A nanobody against a Streptomyces cobalt-precorrin 5A hydrolase

The surface this nanobody covers is a helical stretch of the target, together with the loop and strand that follow it. It consists mostly of small nonpolar side chains, with arginines at its edges. The target is cobalt-precorrin 5A hydrolase / precorrin-3B C17-methyltransferase from an unclassified Streptomyces, possibly just one domain of it. All structures and binding effects described here come from computation, and none was measured in a laboratory.

Target sequence: MLADAPRSAHLGTLVVGVGASRGVCADEVAGLVLEVLREAGLPVGAVAELVTVAPKVREPGIVGAAARLGLPLRAHPAEVLARVAVPHPSGAALAALGTPSVAEAAALVGGGQLLVPKRKSRPRDGHPSMATCALVRRPVGTVA

Starting nanobody: EVQLVESGGGLVQAGGSLRLSCVASGIISSLNFTAWYRQPPGNERDWVATIGIDTPDYADSVKGRFTVSRDNAKNTLYLQMNSLEPEDTATYYCWDVLENIWGQGTLVTVSS

In silico complex, binder last:
Amino acid sequence: MLADAPRSAHLGTLVVGVGASRGVCADEVAGLVLEVLREAGLPVGAVAELVTVAPKVREPGIVGAAARLGLPLRAHPAEVLARVAVPHPSGAALAALGTPSVAEAAALVGGGQLLVPKRKSRPRDGHPSMATCALVRRPVGTVA
Amino acid sequence: EVQLVESGGGLVQAGGSLRLSCVASGIISSLNFTAWYRQPPGNERDWVATIGIDTPDYADSVKGRFTVSRDNAKNTLYLQMNSLEPEDTATYYCWDVLENIWGQGTLVTVSS
């Protein structure tokens, strides 16, 4: 019997791209991811990974959300994400990180179908949004 | 490379307590991003708690009963489990989120 749960490997066809401001709390990031999945009618168990830009991979709110949701966290260099065409570019992300949109570029870097374009969090305490998220379905293919 | 080893599981009566340990080898920062999970028999793994940098985070089902803590000198994460219920029966794992490394698990059985 193999130790890895086959169901999670077979169900993980979704990729969630995440962008965030420094100091975002994990509740805000996790809540946004769950909101996006709920709107798409998809379970968190179908998500293969969260993806972000390399300078953000150790952001505590992003890592904490990944921990809470049980999702592996992957990152790519900003120059890699800069080559990804996205429907909703961000001037702030481009100026600060050299990538047009962390959430959409991170979600789309492996290709696939954009199911939910960039979405901003709506914090309950009324502070400005500190997180963005996008949802992609990975291209159908053979297991690598 | 991070390696995680859980211990402290066993059989306990409902209402009892256990303390689980997760010993990490490798990079010290892995304790800040290490989570406890559990897998009840025949079910999927459920998130239990994350130690975090400043404030631990807990699943609703365990808040007030479970406490995470750490001993950096021993590279060890602890899960203190109080007021145990039969529904807490599971194999408990620690998970390093950044390295995507799971421990082997330790079985906790809570009898009525």

Residues are numbered sequentially along each chain, not by an antibody scheme. At the start, the binder's CDR3 lies across target V63 through P72, while CDR1 and CDR2 reach target P60. Binder Y37, in the framework, hydrogen-bonds to the backbone of target A67, R68 and G70, and binder D57 forms a salt bridge with target R68. Each step makes substitutions in the parent, the best design so far, and is compared with it.

Q: What does F33L do in the binder's CDR1?

A: It is predicted to weaken binding. The phenylalanine rests against target P60 and V63, whereas leucine reaches only V63. The smaller side chain stays nonpolar but gives up the proline contact without a replacement, which may explain the loss.

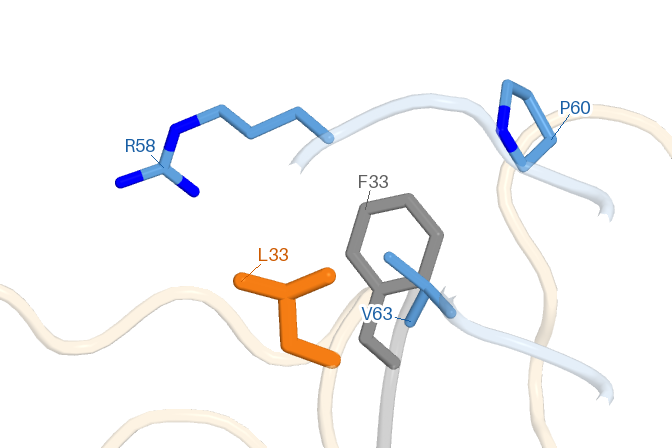
F33L near target R58, P60 and V63, with the old side chain in gray, the new one in orange and target residues in blue. Here and below, any dashes link polar atoms that lie close in one sampled model; some don't hold up in repeat predictions, and the text doesn't count them.

Q: How does N100F in CDR3 fare?

A: This variant is predicted to bind much more weakly. The asparagine lies against target P72, and with phenylalanine the model cannot place the binder reliably. Aromatic rings often pair well with proline, but this one may not fit.

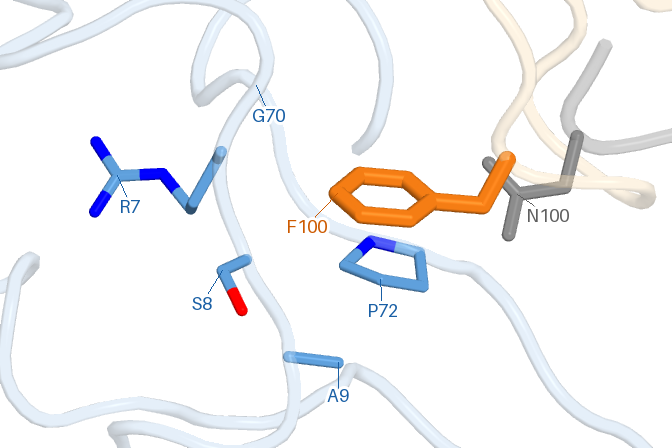
N100F with target R7, S8, A9, G70 and P72.

Q: And A35H, at the end of CDR1?

A: By the model, it is far less likely to bind. The alanine just grazes target A67, and the variant has no dependable binding position. A polar ring may be too bulky so close to the helix.

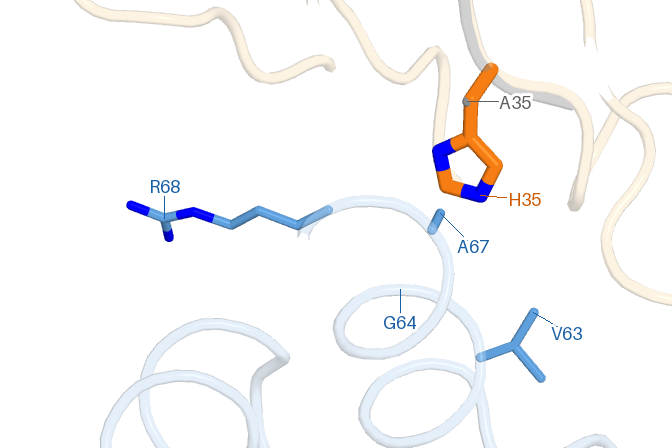
A35H laid onto the parent's pose, with target V63, G64, A67 and R68.

Q: What happens with V97H in CDR3?

A: Predicted binding weakens sharply. The valine nestles among target V63, A66 and A67, a nonpolar patch with little to offer histidine's nitrogens. That mismatch may be why no clear arrangement of the complex emerges.

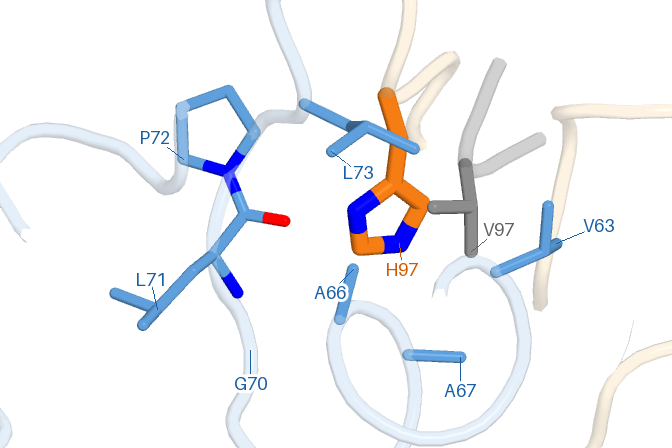
V97H with target V63, A66, A67 and L71 to L73.

Q: What is the effect of F33Y?

A: The tyrosine variant is predicted to bind more weakly. It adds only a hydroxyl to the ring that touches target P60 and V63, yet the binder's placement becomes uncertain. The hydroxyl may lack room or a partner.

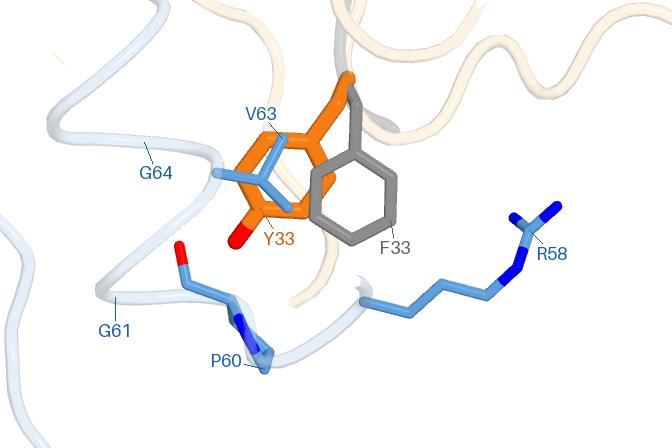
F33Y with target R58, P60, G61, V63 and G64.

Q: What about V97T?

A: It is predicted to weaken binding greatly, and the model settles on no position. Threonine has nearly valine's shape, with a hydroxyl replacing a methyl. This suggests that the patch at target V63, A66 and A67 needs nonpolar character as well as a fit.

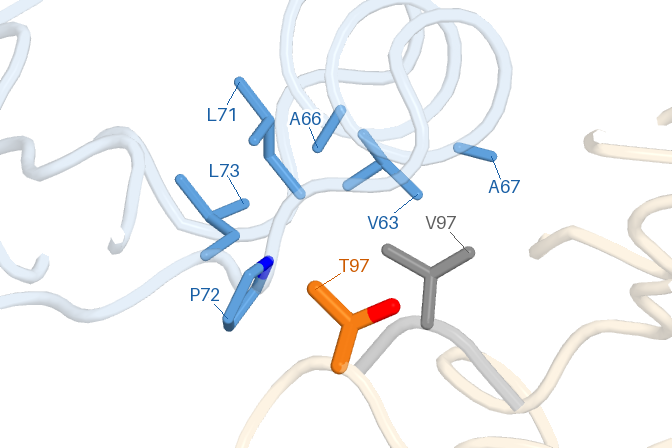
V97T with target V63, A66, A67 and L71 to L73.

Q: How does N100T compare with the parent?

A: The model makes it far less likely to bind and gives no trustworthy complex. Threonine is small and polar like asparagine, so bulk alone cannot account for this position. The original contact with target P72 does not explain the sensitivity.

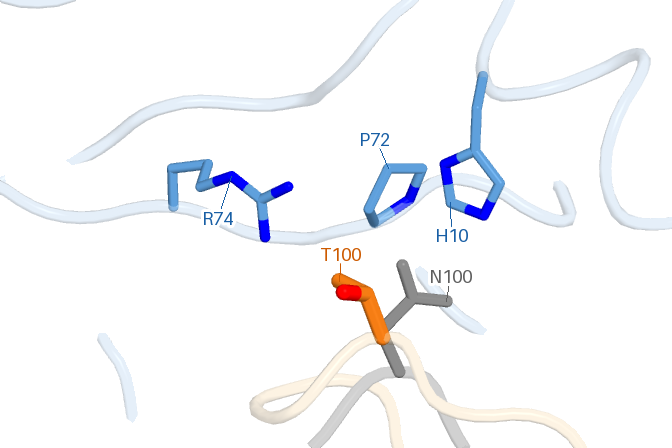
N100T with target H10, P72 and R74.

Q: What comes of T50D in CDR2?

A: Much weaker binding is predicted, with the binder's position unresolved. The threonine brushes target A67 and R68. Aspartate could in principle pair with that arginine, but binder D57 already does, and a partly buried charge beside A67 is probably costly.

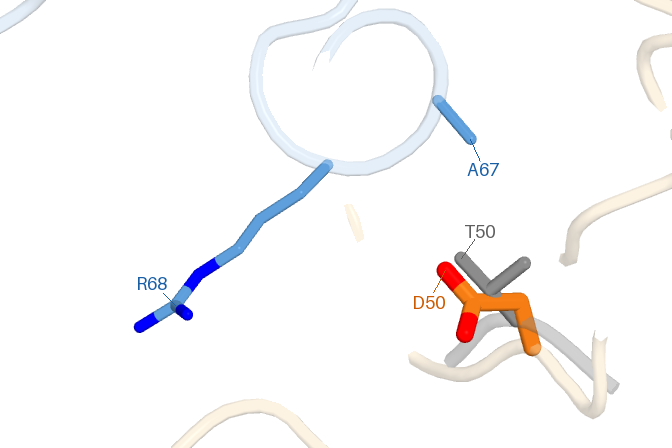
T50D laid onto the parent's pose, with target A67 and R68.

Q: What do A35V/L98Y/N100W do together?

A: They are predicted to weaken binding severely. The original residues touch target A67, V63 and P72 respectively, and the variant cannot be placed with any certainty. Every replacement is larger, so crowding is plausible, but no single one can be blamed.

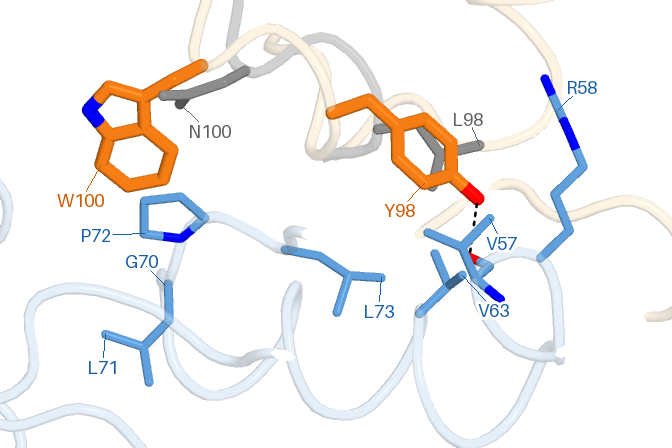
L98Y and N100W from this step, with target V57, R58, V63 and G70 to L73.

Q: Where does V97W lead?

A: This design is far less likely to bind, by the model, which finds no convincing way to seat it. Tryptophan is largely nonpolar, but it is probably too big for the space valine fills beside target V63, A66 and A67.

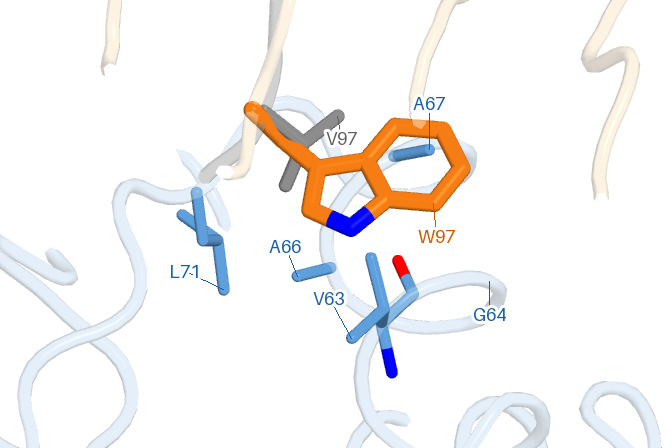
V97W laid onto the parent's pose, with target V63, G64, A66, A67 and L71.

Q: How does the combination I53T/V97Y/N100D fare?

A: It is predicted to bind much more weakly, in no well-defined position. It shortens the CDR2 residue touching target P60, puts a ring by V63 and A67, and brings a charge to P72. Positions 97 and 100 have already proved sensitive, though their shares here cannot be separated.

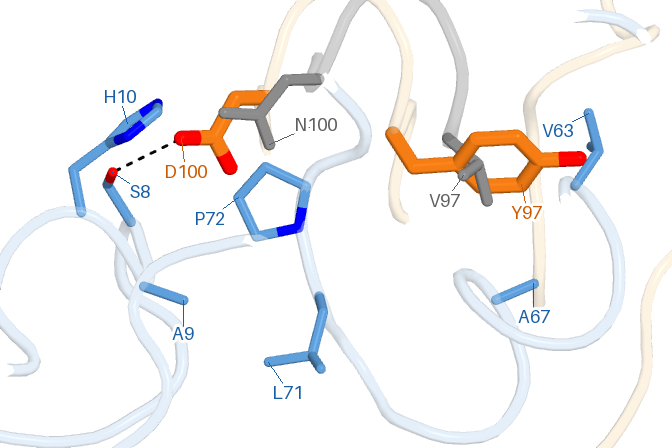
V97Y and N100D from this step, with target S8 to H10, V63, A67, L71 and P72.

Q: What does I53Y do in CDR2?

A: It is predicted to strengthen binding, and it enters the parent. Isoleucine sits against target P60, while tyrosine lightly touches both P60 and R58. A ring can lie alongside arginine, though such faint contacts hardly explain the gain. In this design, binder F33 and L98 also meet target R58.

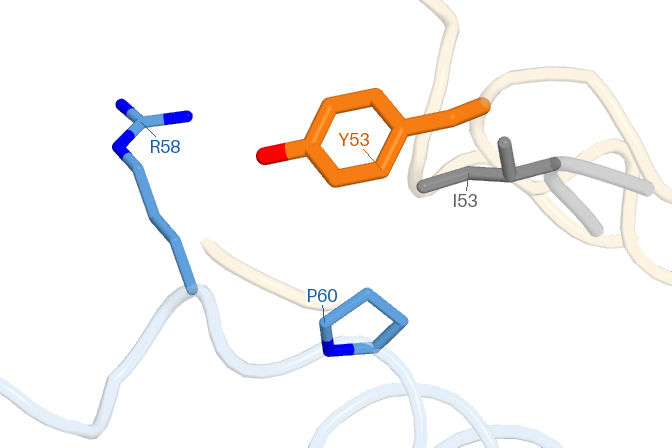
I53Y with target R58 and P60.

Q: What follows from Y53W/V97L/L98R?

A: Predicted binding is far weaker, and the complex is poorly defined. The step enlarges the ring near target R58 and P60, changes the branching against V63 and A67, and puts a positive charge where leucine meets R58 and V63. Repulsion from R58 is one possible cause among several.

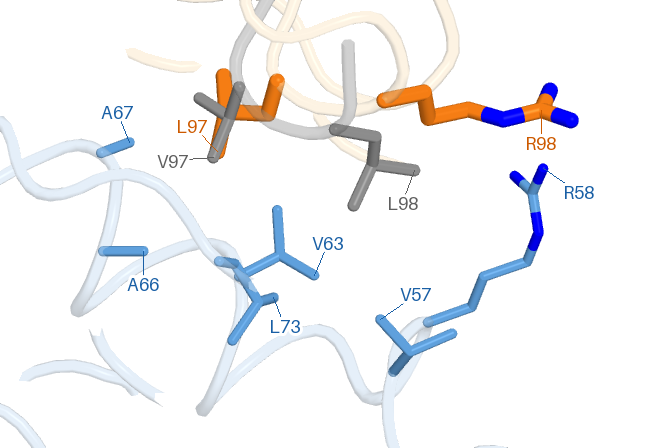
V97L and L98R from this step, laid onto the parent's pose, with target V57, R58, V63, A66, A67 and L73.

Q: And Y53T/D57A/L98R?

A: This variant is predicted to bind much more weakly. Binder D57's salt bridge to target R68 disappears, and neither T53 nor A57 keeps a lasting contact. The binder sits differently, with its R98 hydrogen-bonding to the backbone of target L115. Losing the bridge may help dislodge it, but that change is not tested alone.

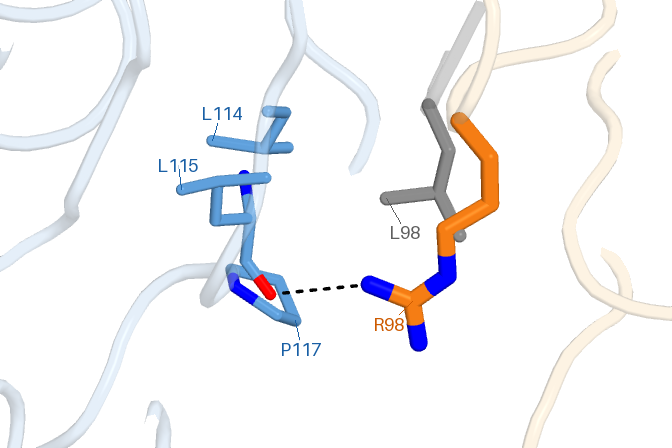
L98R from this step, with the parent laid onto the new pose, beside target L114, L115 and P117.

Q: What is the effect of E99R in CDR3?

A: By the model, the binder becomes far less likely to bind, and its placement is doubtful. The glutamate has no persistent target contact, so contacts do not explain this. The charge reversal might disturb CDR3 or suit an arginine-bearing surface poorly.

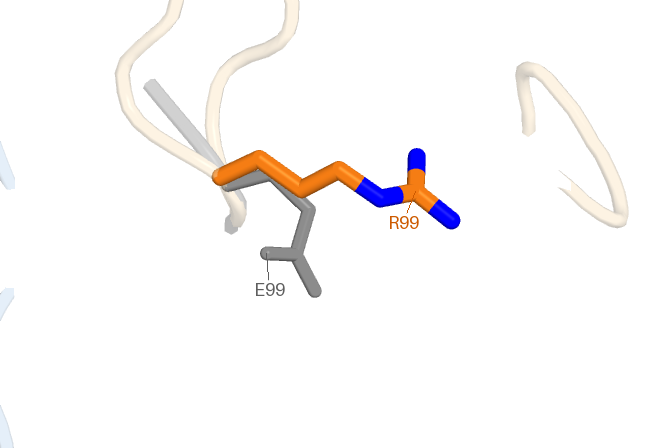
E99R, with no target residue close enough to be drawn.

Q: What happens with F33N?

A: The variant is predicted to bind more tightly and becomes the parent. Phenylalanine lies against target R58 and V63, whereas asparagine only skims V63, but the surrounding contacts reorganize. Binder Y53 now rests on target R58. Binder V97 leaves V63 and L98 leaves R58 and V63; both now touch target L73, with V97 forming a backbone-to-backbone hydrogen bond to it.

The gain probably comes from this rearrangement. Leucine and tyrosine at position 33, tried in the earlier parent, bring no such benefit, so a small polar residue may be what lets the loops settle this way.

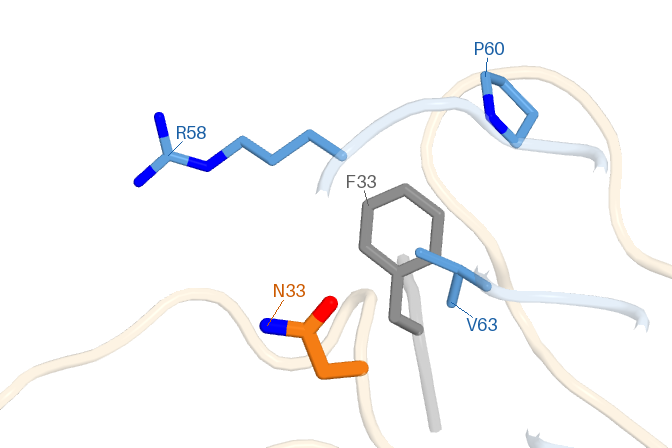
F33N with target R58, P60 and V63.

Q: What do G52A/V97I/L98V do as a group?

A: They are predicted to strengthen binding, and all three are carried forward. In CDR2, alanine's methyl meets target P60 and V63, where glycine made no lasting contact. Binder I97 touches target A67 and P72 in place of A67 and L73, keeping the backbone bond to L73. Binder V98 only brushes target V57 and L73, where leucine lay firmly on L73.

The binder also shifts. Its N33 hydrogen-bonds to the backbone of target V57 and presses on V63, and its W47 gains contact with target A67 as W95 loses it. Small nonpolar adjustments seem to improve the fit, though none can be credited alone.

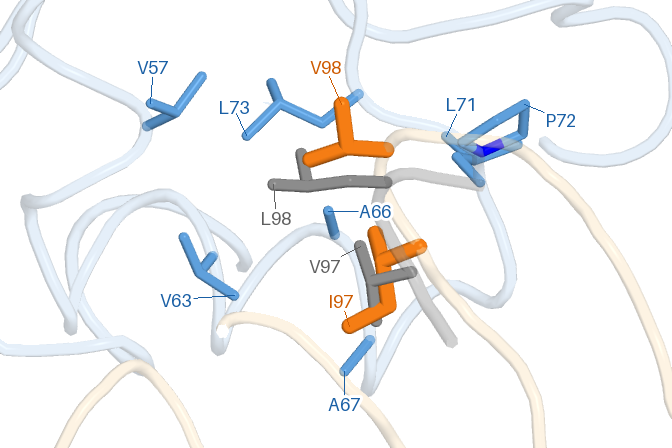
V97I and L98V from this step, with target V57, V63, A66, A67 and L71 to L73.

Q: How does I97P fare?

A: It is predicted to weaken binding greatly, so isoleucine stays. Proline keeps the contact with target A67 and the backbone bond to L73 but loses P72. Binder W95 regains target A67, while N33 loses its bond to target V57, W47 leaves A67, and T55 leaves P60. Proline's rigid ring may reshape CDR3 enough to unsettle the other loops.

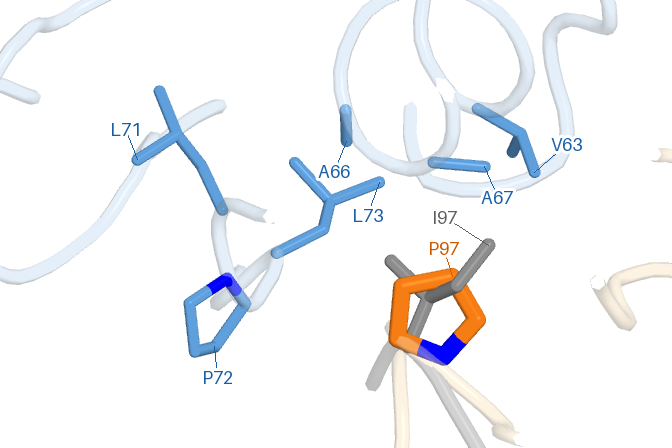
I97P with target V63, A66, A67 and L71 to L73.

The best design overall carries F33N/G52A/I53Y/V97I/L98V. It is predicted to bind much more tightly than the starting nanobody, and the model is confident of its interface.

Final sequence: EVQLVESGGGLVQAGGSLRLSCVASGIISSLNNTAWYRQPPGNERDWVATIAYDTPDYADSVKGRFTVSRDNAKNTLYLQMNSLEPEDTATYYCWDIVENIWGQGTLVTVSS

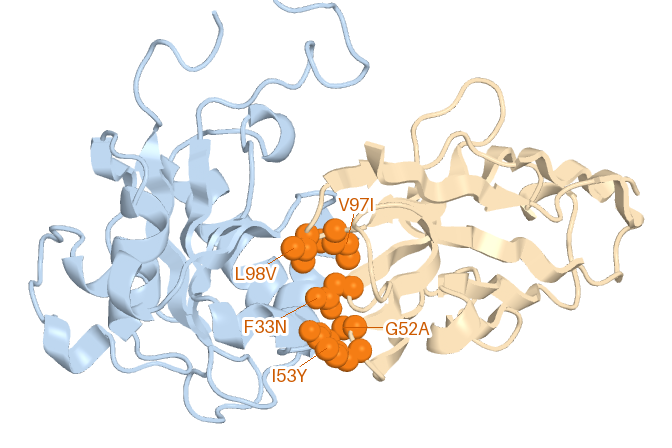
The whole final complex, with the target in pale blue, the binder in pale orange and side chains that differ from the start as orange spheres.

For this target, the predictions favor compact nonpolar side chains supported by backbone hydrogen bonds. Binder position 97 suits valine or, in the final combination, isoleucine, lying on target A67 with its backbone bonded to L73. Binder N33 supplies a small polar group for the backbone of target V57, A52 fits against target P60 and V63, and Y53 lays a ring on target R58.

The rest of the predicted interface uses residues present from the start. Binder Y37 bonds to the backbone of target A67 and G70, W47 covers target A67 and R68, and W95 covers target G70 to P72. Binder D57 pairs with target R68, while T50, T55 and N100 touch target A67, P60 and P72 respectively.

The predictions argue against polar, aromatic or proline side chains at binder position 97, leucine or tyrosine at 33, histidine at 35, aspartate at 50 and arginine at 99. They also favor keeping N100. Arginine at 98 and the removal of D57 look unfavorable too, though both appear only alongside other substitutions.